# Editing a nanobody against a SiaC family protein

The target was a bacterial SiaC family regulatory phosphoprotein domain-containing protein.

Target sequence: MERLLIGASQKIPLVHMDADKGVIELKGRSTPEDTDKLFGPIIKWVEAYVNEAKPLTIVNFHFEYFNSSSTKALMRLINKMVALEKKDSYEIEINWLYFDEDMLEYGQDFEELSGLTFNFIESDYSNINFDLESY

Starting nanobody, numbered sequentially rather than by an antibody scheme: QVQLVESGGGLVQSGDSLRLSCTASGRIFSRLTIGWYRQAPGKRRELVADIAPDGSTNYADSVKGRFTISRDNTKDTVYLQMNSLKPEDTAVYYCNALYEAFGVEYWGKGTQVTVSS

All structures and binding effects here were computed, not measured.

Step 1. I28V+G103T was expected to make binding much weaker than in the starting design. Binder Ile28, in CDR1, had rested against target Glu112 and Leu113, while Gly103, in CDR3, had grazed target Lys72. The variant could not be placed reliably, so no new contacts explained the loss. The starting design remained the current lead.

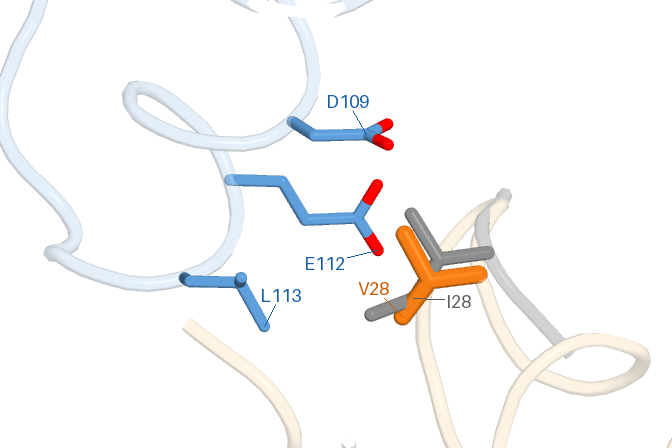
I28V beside target Asp109, Glu112 and Leu113, with the old side chain gray, the new one orange and target residues blue. Dashes in these pictures mark polar contacts in a single prediction; the description keeps to bonds found in a majority of the models.

Step 2. The predicted effect of F102Y+G103D on binding was strongly favorable. In CDR3, binder Phe102 had nestled among target Thr71, Met75, Tyr106, Asp109, Phe110 and Leu113. Tyrosine kept those contacts and added a hydrogen bond to Asp109, while binder Asp103 settled against the oppositely charged target Lys72. Either edit could have supplied the gain. Binder Val104 and Tyr106 also made new contacts with target Leu113. This became the current lead.

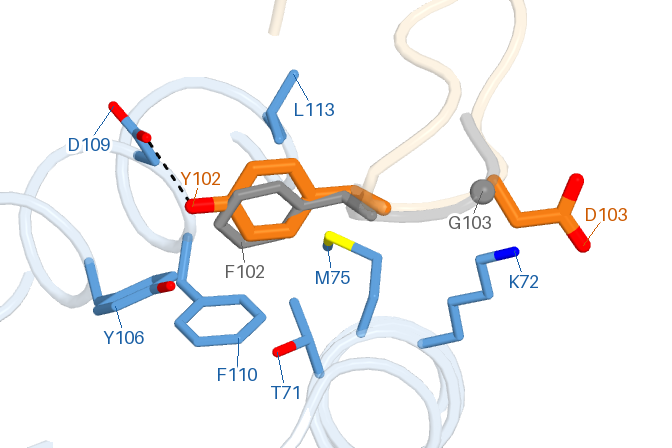
F102Y+G103D with target Lys72, Met75, Asp109 and Phe110.

Step 3. Introduced into the binder, R31F+Y99V gave a severely compromised predicted affinity. Arg31, in CDR1, had formed salt bridges with target Glu105 and Asp109. Binder Tyr99, in CDR3, had hydrogen-bonded to Asp109 and leaned on target Leu113. Neither hydrophobic replacement could supply those polar interactions, a plausible cause, although no dependable complex emerged. Both edits were dropped.

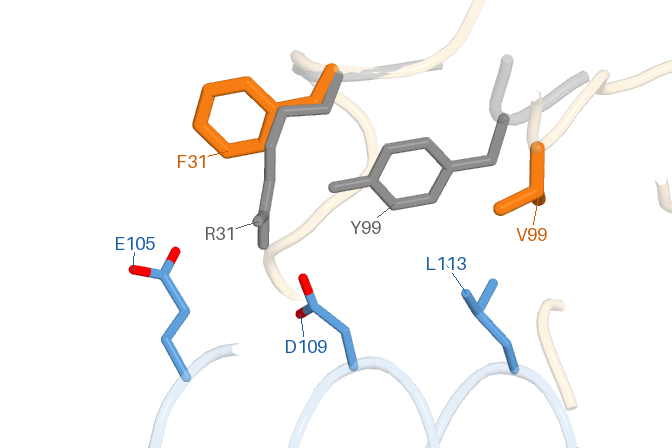
R31F+Y99V laid onto the earlier pose, near target Glu105, Asp109 and Leu113.

Step 4. Relative to the current lead, G26Y+Y102F made the modelled interaction weaker. In CDR1, Gly26 had only brushed target Glu112, whereas Tyr26 lay against target Glu112 and Leu113 and hydrogen-bonded to Asp109. However, binder Phe102 lacked tyrosine's bond to Asp109, and binder Arg27 and Ile28 lost contacts. Those losses may have outweighed the additions, and the lead stood.

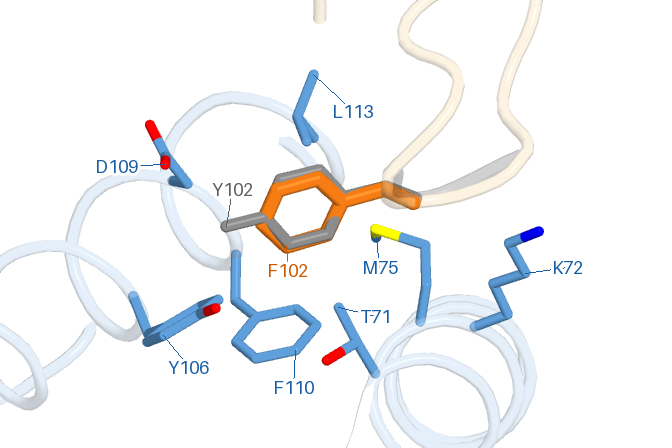
Y102F among target Met75, Tyr106, Asp109 and Phe110.

Step 5. R27S+R31N was expected to leave binding about the same. Both CDR1 arginines gave up their salt bridges to the target's acidic patch of Glu105, Asp109 and Glu112. Binder Ser27 hydrogen-bonded to Glu112 instead, and Asn31 found no lasting partner. The bridges thus seemed dispensable here, perhaps because water competes well for exposed charges. The edits were not kept.

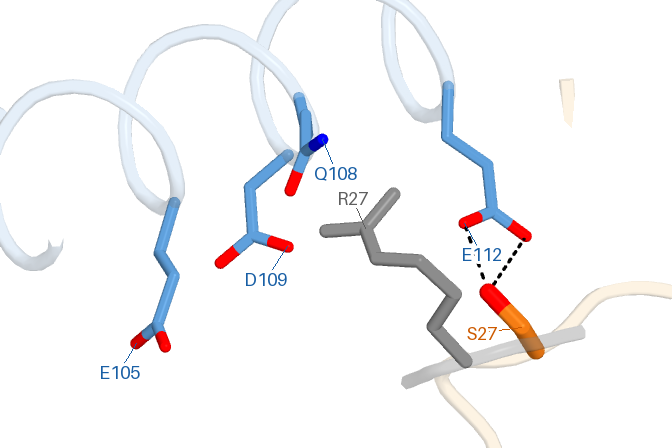
R27S near target Glu105, Gln108, Asp109 and Glu112.

Step 6. The computed effect of Y99N+Y106D on binding was unfavorable. Both CDR3 tyrosines had pressed on target Leu113, with binder Tyr106 bonding to its backbone and Tyr99 to target Asp109. Asn99 scarcely reached Leu113, and Asp106 held no stable contact. The short replacements probably left the leucine less covered, and the lead was unchanged.

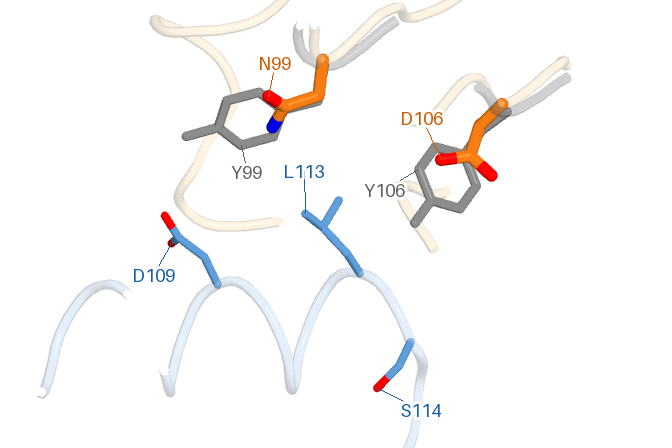
Y99N+Y106D near target Asp109, Leu113 and Ser114.

Step 7. With I28T+Y102F, predicted affinity fell sharply. Binder Thr28 gained hydrogen bonds to target Glu112 but lost isoleucine's contact with Leu113, and binder Phe102 again lacked the bond to target Asp109. Two setbacks involving Y102F suggested that the hydroxyl mattered, though neither isolated it. The pair was discarded.

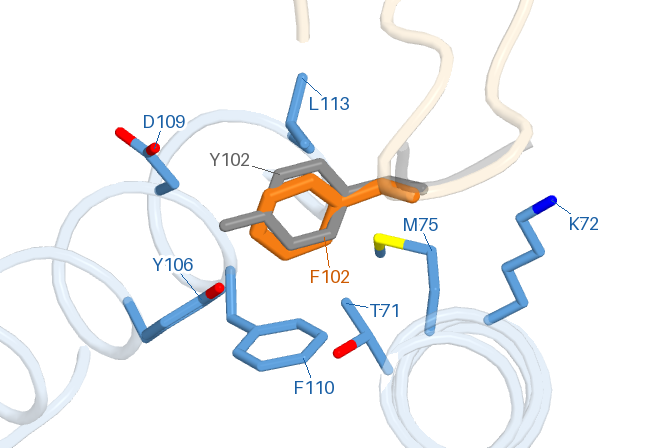
Y102F with target Thr71, Met75, Asp109 and Leu113.

Step 8. Compared with the current lead, R31N+Y106R strengthened the modelled interaction. Binder Asn31 gave up the salt bridges to target Glu105 and Asp109. Binder Arg106 kept the hydrogen bond to the backbone of target Leu113 without the ring's packing, and binder Tyr99 gained packing against Asp109. The contacts, mostly losses, did not readily explain the improvement. Both edits joined F102Y+G103D in the current lead.

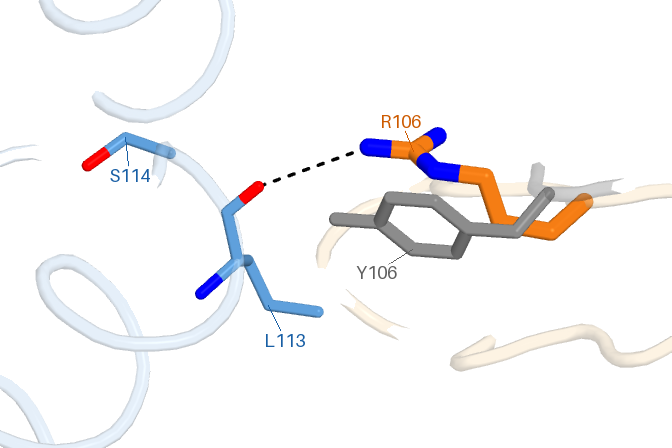
Y106R beside target Leu113 and Ser114.

Step 9. There was reason to expect weaker binding from A101D+R106Y. In CDR3, position 101 only skimmed target Ser68, Thr71 and Lys72, as either alanine or aspartate. Binder Tyr106 regained its packing on target Leu113, while binder Tyr99 lost its packing on target Asp109. This exchange offered no clear cause, and the lead stood.

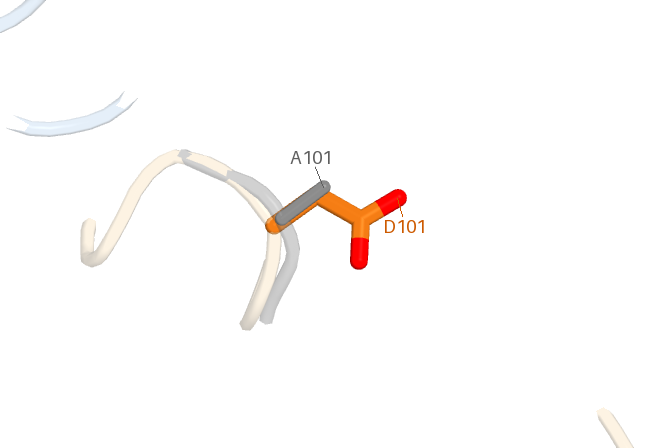
A101D, with no target residue close enough to be drawn.

Step 10. For N31R+A101D, the predicted effect on binding was unfavorable. Binder Arg31 recovered a salt bridge to target Asp109, but Tyr99 again stopped packing there, and binder Asp101 stayed peripheral. A101D was common to this step and the previous one, which cast suspicion on it without proving a cost. Neither edit was kept.

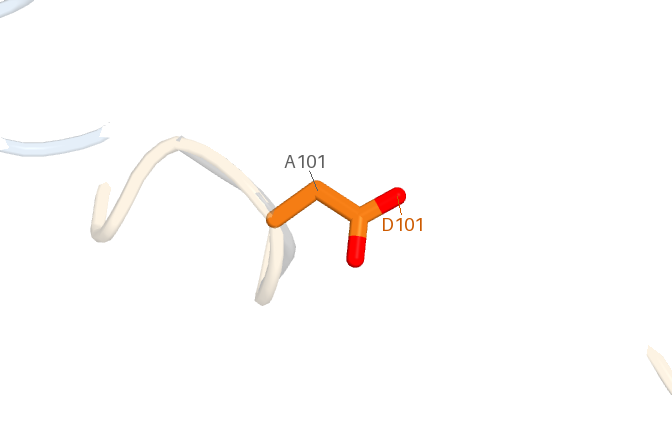
A101D in close-up, with no target residue within drawing range.

Step 11. Introduced together, Y99Q+R106Y gave a lower computed affinity. Binder Gln99 lost tyrosine's hydrogen bond to target Asp109 and its packing on Asp109 and Leu113. Restoring the ring of binder Tyr106 against Leu113 apparently did not compensate, so the lead was unchanged.

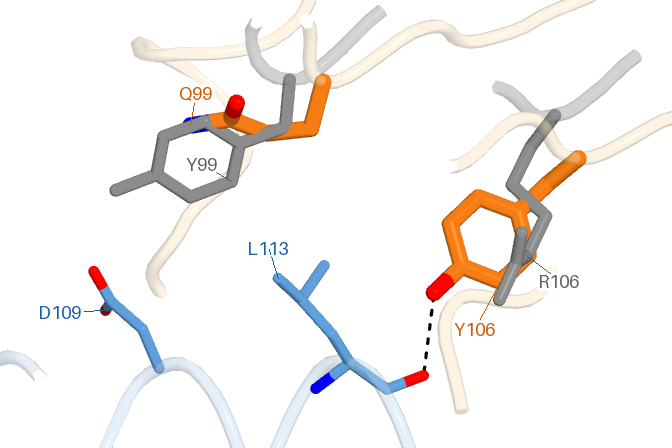
Y99Q+R106Y beside target Asp109 and Leu113.

Step 12. Relative to the current lead, R27Y+N31R+Y99Q+R106Y made the predicted interaction stronger. Binder Tyr27 traded arginine's salt bridges for packing on target Asp109 and Leu113, while binder Arg31 bridged to Asp109. Binder Gln99 and Tyr106 both lay against Leu113, and Ile28 lost its contacts. Only R27Y+N31R separated this variant from that of step 11, so the pair accounted for the reversal, perhaps by covering the leucine while keeping a positive partner for the aspartate. All four edits entered the current lead.

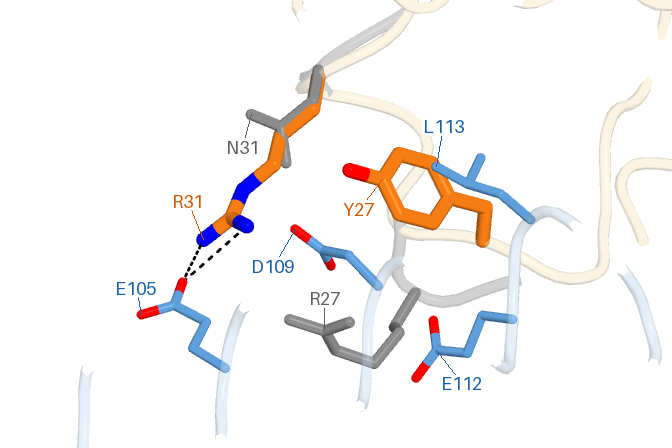
R27Y+N31R, with the old binder laid onto the new pose, near target Asp109, Glu112 and Leu113.

Step 13. G26L+R31E was expected to weaken binding greatly. Binder Leu26 made fuller contact with target Glu112 than glycine had, but Glu31 replaced a salt bridge with a negative charge beside target Asp109. Binder Tyr27 also lost its packing. Charge repulsion and a disturbed CDR1 were both plausible causes, and the edits were dropped.

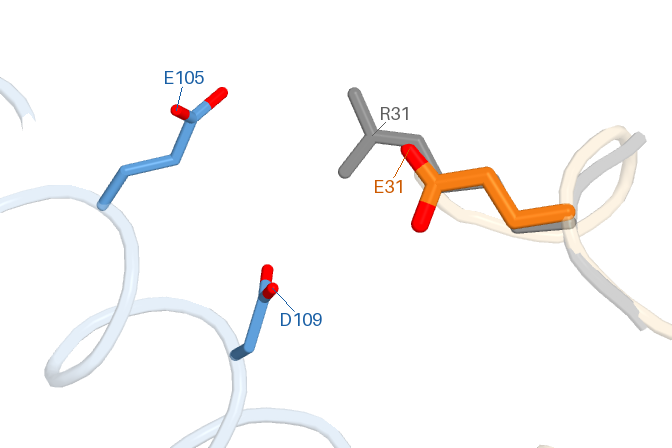
R31E near target Glu105 and Asp109.

Step 14. The modelled effect of Y27N+Y102E on binding was strongly unfavorable. Both binder rings had contacted target Asp109 and Leu113, and Tyr102 had also covered target Met75 and Phe110. Glutamate would probably suit that largely hydrophobic site with its acidic neighbor poorly, but no trustworthy arrangement was found to confirm this. The lead stood.

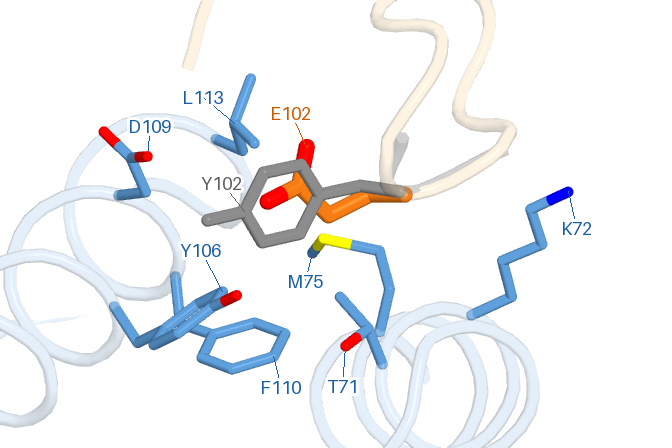
Y102E laid onto the earlier pose, among target Met75, Asp109, Phe110 and Leu113.

Step 15. Introduced into the binder, G26S+Y27G reduced predicted affinity. Ser26 and the backbone of Gly27 hydrogen-bonded to target Glu112, and binder Ile28 regained its contacts. These gains apparently did not repay the loss of the Tyr27 ring and of binder Gln99's contact with target Leu113. The edits were not kept.

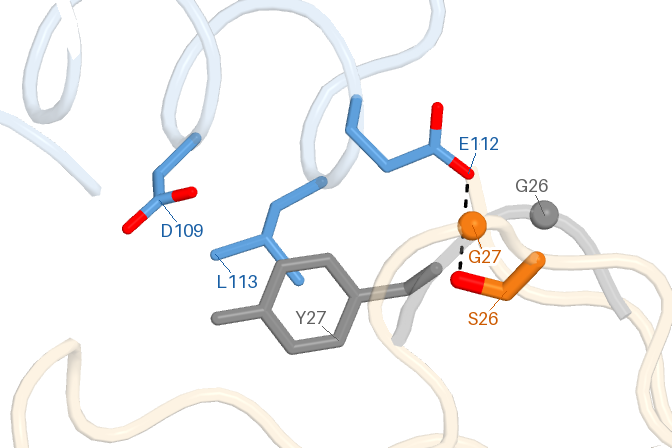
G26S+Y27G near target Asp109, Glu112 and Leu113.

The best design overall came from step 12 and differed from the start by R27Y+Y99Q+F102Y+G103D. It was predicted to bind far better than the starting nanobody, with a confidently modelled interface.

Final sequence: QVQLVESGGGLVQSGDSLRLSCTASGYIFSRLTIGWYRQAPGKRRELVADIAPDGSTNYADSVKGRFTISRDNTKDTVYLQMNSLKPEDTAVYYCNALQEAYDVEYWGKGTQVTVSS

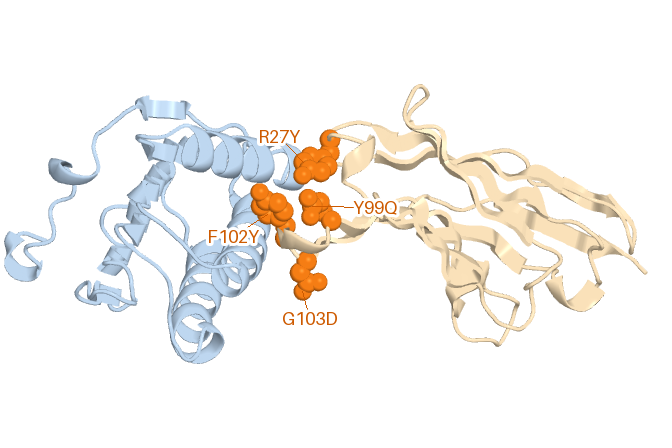
The final complex, with the target pale blue, the binder pale orange and side chains that differ from the start as orange spheres.

Against this target, the predictions favored covering the helical surface around Met75, Phe110 and Leu113 while giving Asp109 polar partners. Binder position 102 made the broadest contact and did best as tyrosine, offering both a ring and a hydrogen bond, alongside Asp103 against target Lys72. Binder Tyr27, Gln99, Val104 and Tyr106 surrounded target Leu113, and binder Arg31 paired with Asp109. Context mattered: Gln99 appeared in an improved design only with Tyr27 and Arg31, while Asn31 with Arg106 served an earlier lead.

Since edits always came in groups, the warnings remained inferences. The predictions disfavored designs with acidic side chains at binder positions 31, 101, 102 or 106, smaller residues at 28, short ones at 99, replacements for Gly26, or loss of the ring at 27 once it was in place.